Designing a minibinder for the flagellar protein FliJ

The target is the flagellar FliJ protein from Clostridium: MSYKFKLQKLLDIREEKEEGKKREFVQAMTSQNLVEKKIKEFKTDYNQYKNVPLNLSTVERKVVLKYLNTLNMAIETEEKELKNRKVATENKRKELVQAQVERKTVEILKEKDYKRFKDEESMKEQKQADEFALYGHIRKVAERR

The starting binder is: SSSSSSTSSLLLKIMMHAFKRFQKQLKEAKEESSDDDDDDDDDSKKSDAKIALYIDSFMEFILKELLKEEKKQ

Folding the sequences together gives this model.
Amino acid sequence: MSYKFKLQKLLDIREEKEEGKKREFVQAMTSQNLVEKKIKEFKTDYNQYKNVPLNLSTVERKVVLKYLNTLNMAIETEEKELKNRKVATENKRKELVQAQVERKTVEILKEKDYKRFKDEESMKEQKQADEFALYGHIRKVAERR
Amino acid sequence: SSSSSSTSSLLLKIMMHAFKRFQKQLKEAKEESSDDDDDDDDDSKKSDAKIALYIDSFMEFILKELLKEEKKQ
């Protein structure tokens, strides 16, 4: 039994588009995660050096304060970048959802068409079985004569 | 000797952290730019460049302070 879906080329195209949008979304998420990791690392350093002992020399205190300020500037810069990356990721997420809906619509049509095909094959098989049983009955009747 | 040893250890730690951050930032900027980001990733390149400048300024500050401490001895 061989099934052929008339819109299979459309389904294949939509599946390929969906995979493309998935890759774009993953790339956007990866870029966002890298920025989040940088921010986390800077904040970890800030917290590590924020609570240094009060008995630091003048030079040590100057260096720690300068490093903390440098970390704050870096964190502020990366948080602005993170906002941009989050917008980009959300846009790619919306594009992926749209492609998934478009593919699923055709997939549902295929599921309904396949069920129709199977129902028709079952009806053909039942008709052939009925015809075969009828033929056997006719032969039995003819042999009695 | 005790105060000298403690000072060198903390400064060395901070210098190594800053240097590692600078090298990491430079490497990541290089990897991102190799992916055709000449058109719309100017903000990302500006962010990396700003952070590199912040780290460079910090390293210059440390070097100046170390030179002052050396001359005091």

No experiment stands behind the structures or binding outcomes here; all are predictions.

1. Problem: How should the E28M, Y54N mutant rank against the starting design, our template? Solution: Below it in predicted binding. In the template, E28 forms a salt bridge with target K38, and Y54 rests on target M73 and A74. The mutant cannot be placed reliably, so lost charge pairing and lost nonpolar contact are only possible causes.

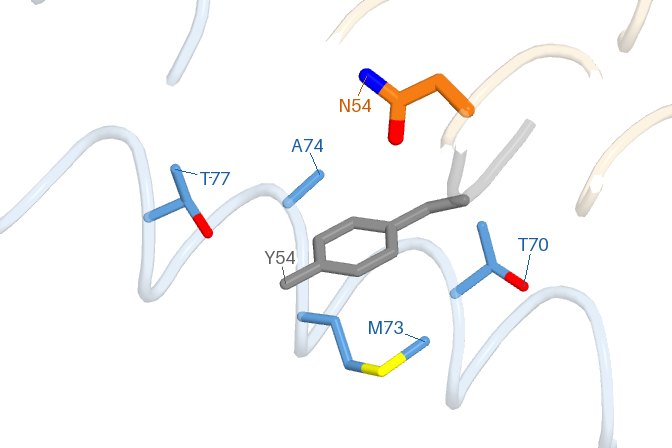
Y54N overlaid on the template's pose, with the old side chain gray, the new one orange, and target T70, M73, A74 and T77 blue. Here and below, any dashes link polar atoms that lie close in one sampled model; the text counts only contacts that most of the models share.

2. Problem: What happens to binding when the binder carries K50W, E65K and E69F? Solution: It is predicted to deteriorate. Binder K50 and E69 originally lie against target T77 and V59, respectively, while E65 grazes target K62. A lysine at 65 might repel K62, but the mutant's position is too uncertain to tell.

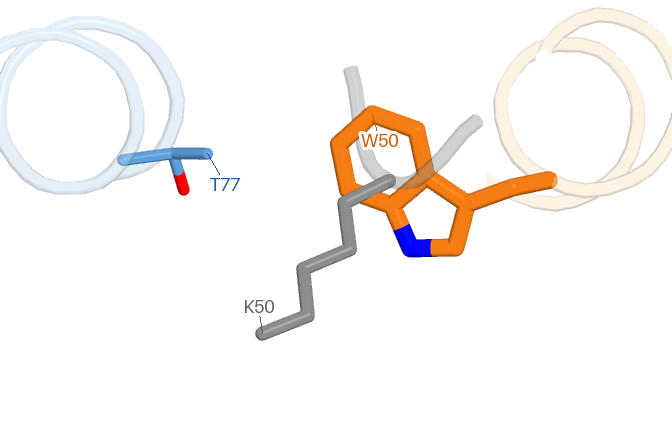
K50W overlaid on the template's pose, beside target T77.

3. Problem: What effect do R21H, D40A and S44L have on affinity? Solution: Predicted affinity increases greatly, and this mutant becomes the template. H21 gives up arginine's salt bridges to target E41 and D45, but stays against F42 and hydrogen-bonds to D45. L44 leans on target E81, which serine hardly reaches, and A40 brushes target R85. Binder L10 and I14 also pick up target Y49 and V64, respectively. Better packing may outweigh the lost bridges, though no one substitution can take the credit.

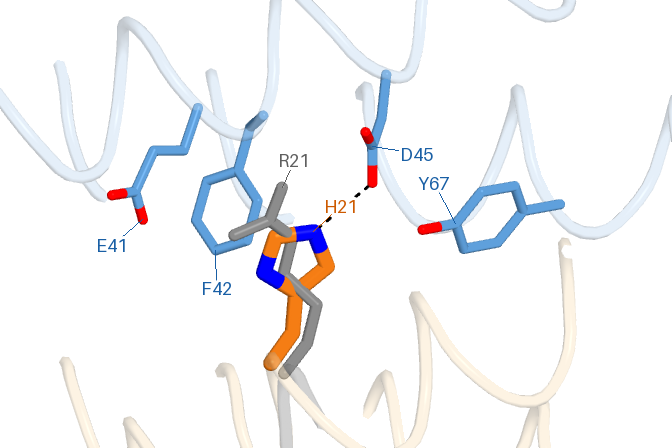
R21H with target E41, F42, D45 and Y67.

4. Problem: Does the H21Q, K24E, S47I mutant gain or lose affinity? Solution: It loses a great deal of predicted affinity. Q21 preserves histidine's contacts, and I47 sits closer against target T77 and E81 than serine does. The likeliest culprit is K24E, which breaks a salt bridge to target E41 by swapping a positive charge for a negative one.

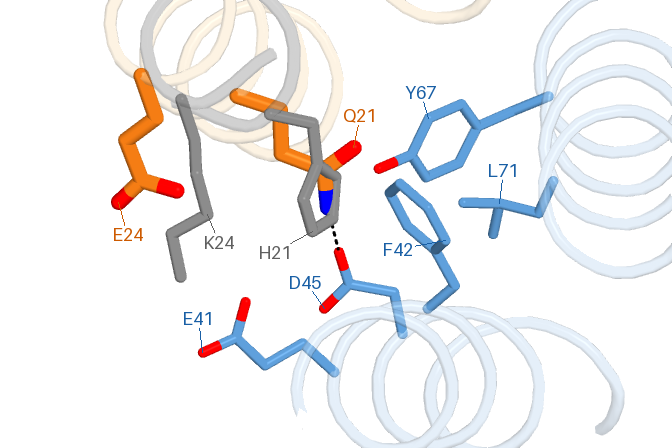
H21Q and K24E with target E41, F42, D45 and Y67.

5. Problem: Do S6N, A18L and Q25Y favour binding or disfavour it? Solution: They strongly disfavour it in the prediction. N6 skims target E60, L18 presses on target Y67, and Y25 adds target F42 to glutamine's contact with K38. However, binder L10, L11 and I14 lose their respective contacts with target Y49, E60 and V64. The added bulk may lever that end of the first helix away.

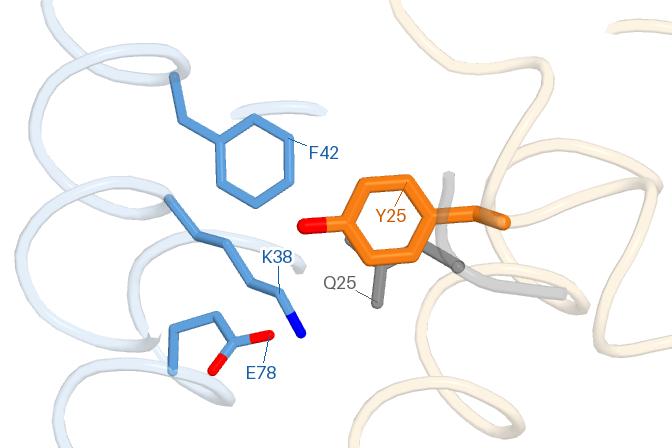
Q25Y with target K38, F42 and E78.

6. Problem: With K24R, I51A and E69R, is binding tighter, looser or the same? Solution: It is computed to be much looser, with no dependable bound structure. Binder I51 normally nestles among target F42, A74, T77 and E78, a space alanine probably cannot fill. The arginines may also disturb the bridge to target E41 and the contact with target V59.

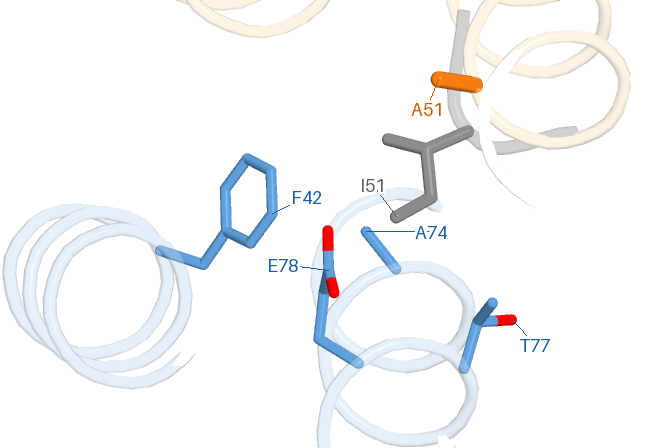
I51A overlaid on the template's pose, among target F42, A74, T77 and E78.

7. Problem: Where does the A18D, L44E, F58R mutant rank against the template? Solution: Far below it in predicted binding, and its placement is unclear. Template F58 lies across target V63, K66, Y67 and T70, A18 is near target Y67, and L44 meets target E81. Burying charges around Y67 is probably costly, as is setting an acid beside E81.

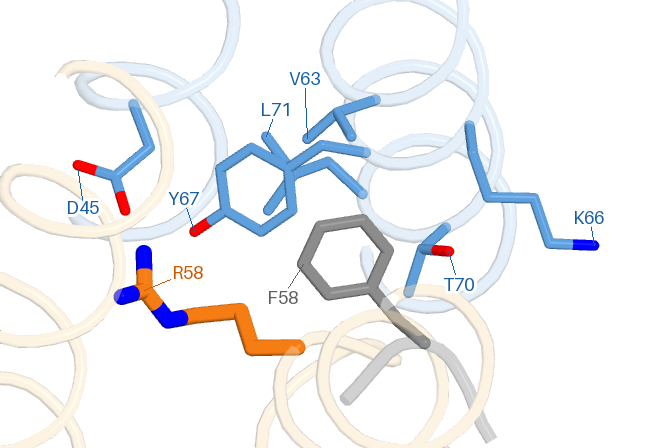
F58R overlaid on the template's pose, near target V63, K66, Y67 and T70.

8. Problem: What becomes of binding with E28Q and E69L? Solution: It is predicted to stay about level, so the template stands. Q28 trades the salt bridge with target K38 for light contact with L34 and K38, while L69 covers target V59 as glutamate does. Neither binder charge seems essential, although opposing effects could cancel.

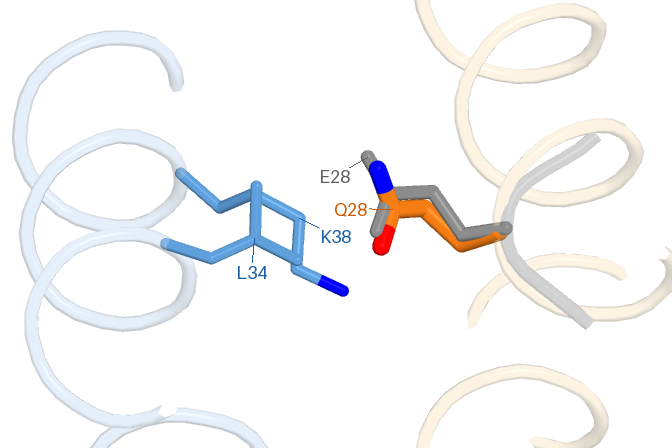
E28Q with target L34 and K38.

9. Problem: How do D48E and F58L affect affinity? Solution: Computed affinity decreases sharply, and no convincing complex emerges. Leucine may be too small to replace the ring of F58 across target V63, K66, Y67 and T70. Lengthening binder D48 could also upset its bridge to target K38 or push its charge toward target E78.

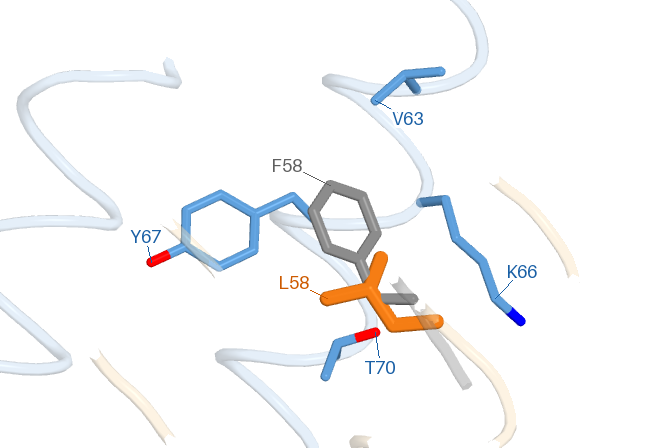
F58L with target V63, K66, Y67 and T70.

10. Problem: Is affinity gained or lost with L11M, I14V and I55A? Solution: A large loss is predicted. V14 holds target Y49 and V63 but no longer reaches V64 or Y67. M11 shifts from target E60 toward V59, and A55 loses a faint contact with target T70. The salt bridges from binder K24 and E28 vanish too, suggesting that poorer packing unsettles the whole first helix.

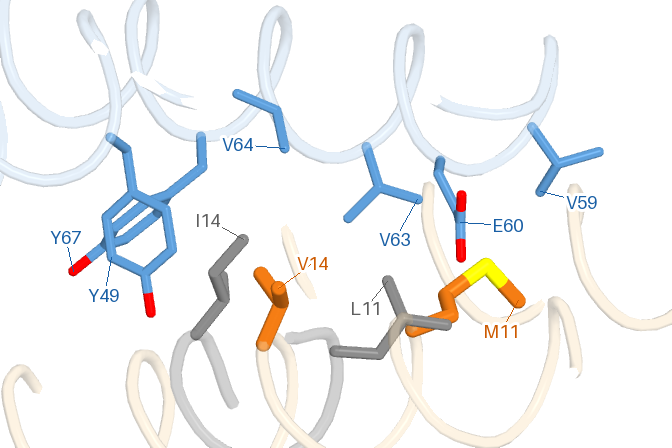
I14V and L11M with target Y49, V59, E60, V63, V64 and Y67.

11. Problem: Do L11N and D43E help binding or hinder it? Solution: They are predicted to hinder it badly, leaving the binder without a clear position. Template L11 sits on target E60 and V63, whereas D43 only grazes target E81. A polar asparagine against the nonpolar V63 is the more plausible cause.

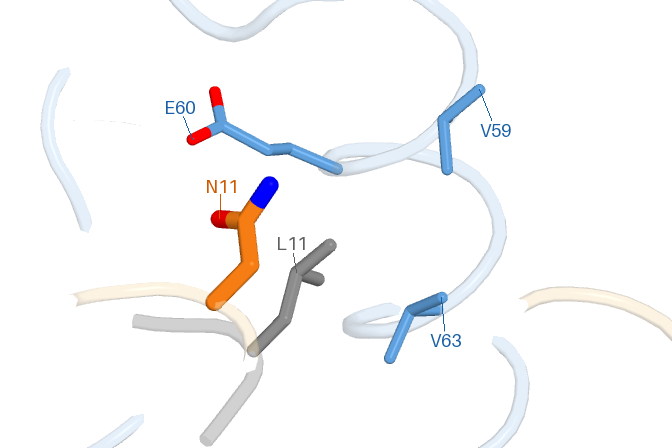
L11N overlaid on the template's pose, near target V59, E60 and V63.

12. Problem: What is the verdict on H17F, K24Q and E65P: tighter, looser or the same? Solution: Much looser, by prediction. The new side chains cannot make the hydrogen bond from binder H17 to target Y49, or the salt bridges from K24 and E65 to target E41 and K62. Proline may also distort the binder's second helix. No trustworthy structure is available to separate these effects.

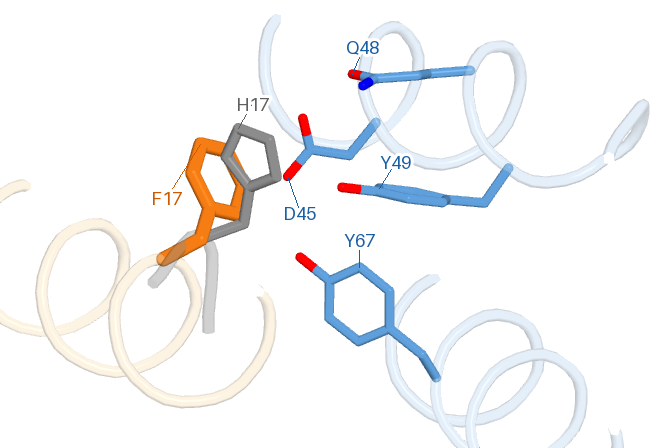
H17F overlaid on the template's pose, near target D45, Q48, Y49 and Y67.

13. Problem: How does the H17S, S47T mutant rank against the template? Solution: Above it in predicted binding, and both substitutions carry forward. S17 loses histidine's packing against target D45 and Y49 and its hydrogen bond to Y49, keeping only glancing contacts. T47, with its extra methyl group, settles onto target T77, which serine just brushes. That may help, but the contacts explain the gain only partly, especially as binder D43 now sits near the like charge of target E81.

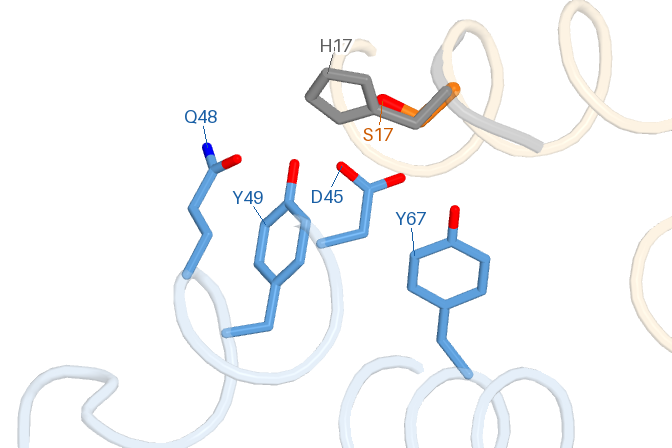
H17S with target D45, Q48, Y49 and Y67.

14. Problem: What happens to binding with I14H and L44Y? Solution: It is expected to deteriorate severely, and the bound arrangement is uncertain. Binder I14 fits among target Y49, V63, V64 and Y67, a largely nonpolar patch that probably suits histidine poorly. Tyrosine may also be too bulky where L44 meets target E81.

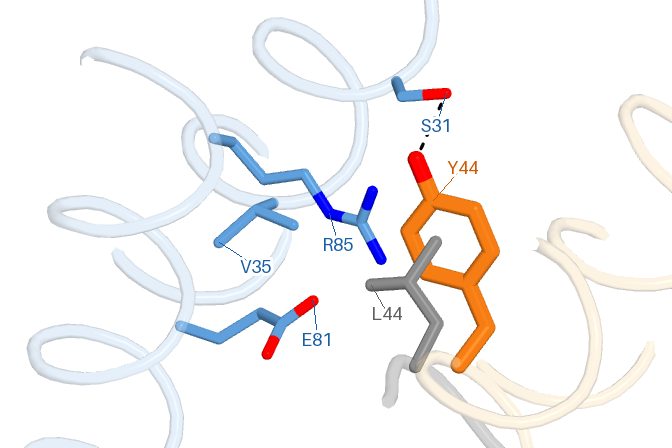
L44Y with target S31, V35, E81 and R85.

15. Problem: What do A18R, Q25R and Y54V do to affinity? Solution: Predicted affinity falls steeply, with no reliable placement. Template A18 lightly touches target Y67, and Q25 skims target K38, F42 and E78, so arginines could crowd these sites or repel K38. Valine might also weaken the contact that Y54 makes with target M73.

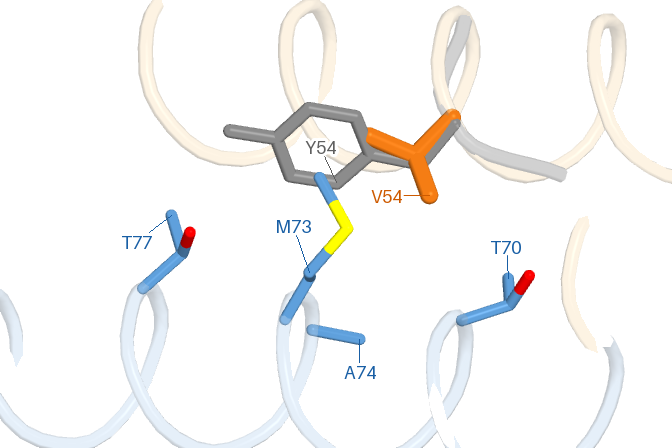
Y54V with target T70, M73, A74 and T77.

16. Problem: Does the D43S, Y54I, I62V mutant gain or lose affinity? Solution: It gains predicted affinity and becomes the template. S43 replaces a like-charge encounter with a hydrogen bond to target E81, a plausible source of the gain, though it is not tested alone. I54 and V62 retain their predecessors' contacts with target M73 and V63, so position 54 evidently needs no ring. Binder S8 also comes to rest against target E60.

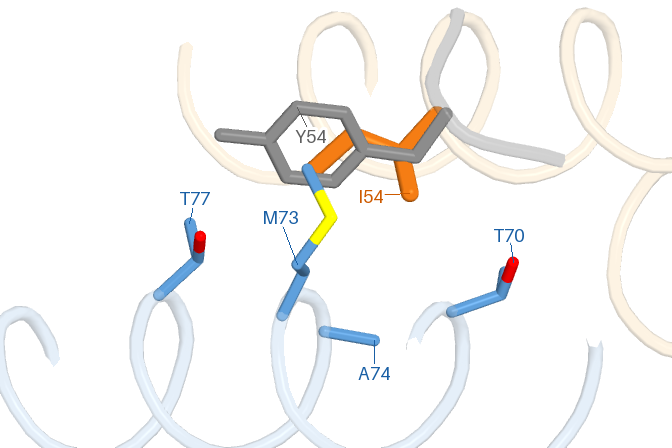
Y54I with target T70, M73, A74 and T77.

17. Problem: Is binding favoured or disfavoured by L11M, I14L and E65K? Solution: Disfavoured, according to the prediction. K65 turns a salt bridge with target K62 into a meeting of positive charges, which probably hurts. L14 keeps isoleucine's partners, but M11 again moves from target E60 toward V59. Binder S8 lets go of target E60 and L10 leaves target Y49, so altered packing may share the blame.

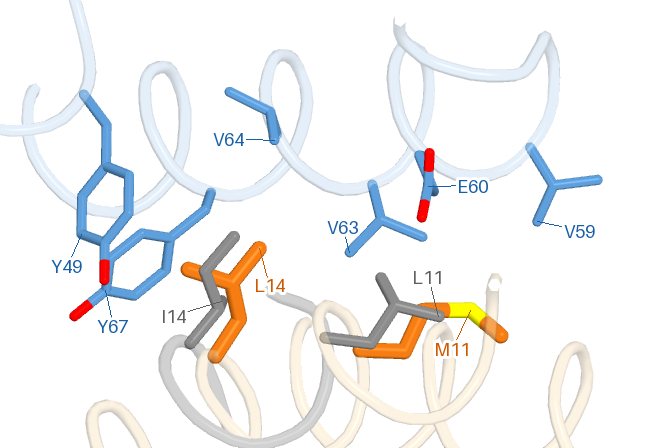
I14L and L11M with target Y49, V59, E60, V63, V64 and Y67.

18. Problem: Do S8T and Q25L make binding tighter, looser or the same? Solution: About the same as modelled, so neither is kept. T8 drops serine's hydrogen bond and packing with target E60, but binder T7 takes over both, apparently compensating. L25, like glutamine, only brushes target K38 and F42.

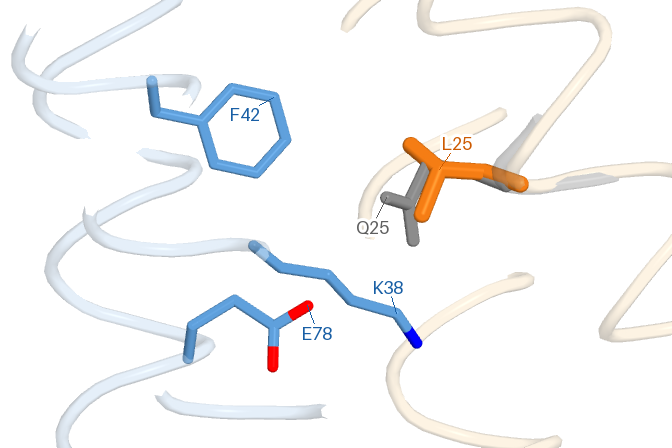
Q25L with target K38, F42 and E78.

The best design is mutant 16, which carries H17S, R21H, D40A, D43S, S44L, S47T, Y54I and I62V. It is predicted to bind far better than the start, with a confidently modelled interface.

Its sequence is: SSSSSSTSSLLLKIMMSAFKHFQKQLKEAKEESSDDDDDADDSLKKTDAKIALIIDSFMEFVLKELLKEEKKQ

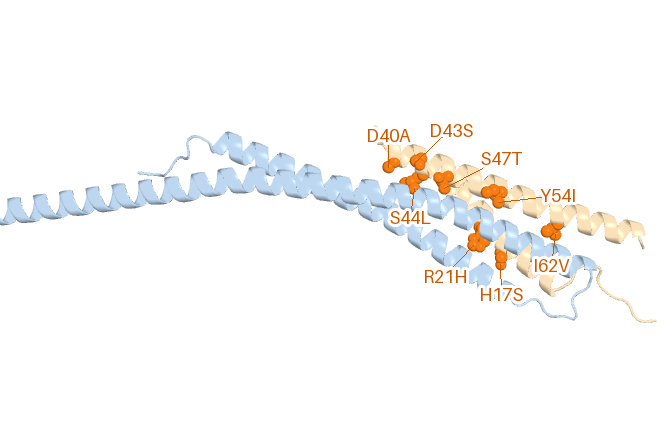
The final complex, with the target pale blue, the binder pale orange and the side chains that differ from the start as orange spheres.

What does FliJ want from a binder? The predictions favour a closely fitted nonpolar core. Binder L10, L11 and I14 cover the patch around target Y49, V63 and V64, joined by binder F58, F61 and V62 around target V63. Farther along, binder I51 fits between target F42 and T77, and binder I54 rests on target M73.

Around that core, the favoured design has histidine at 21 facing target F42 and D45, and a small serine at 17. Near target E81 it uses uncharged side chains: S43 and T47 for hydrogen bonds, and L44 for packing. Binder K24, D48 and E65 supply opposite charges to target E41, K38 and K62, respectively, while the acids at binder 28 and 69 look more dispensable.

Because the substitutions come in groups, the warnings are inferences. The predictions argue against smaller or polar side chains at binder 11, 14, 51 and 58, extra bulk at 18 and 25 together, charge reversal at 24 or 65, and proline within the second helix.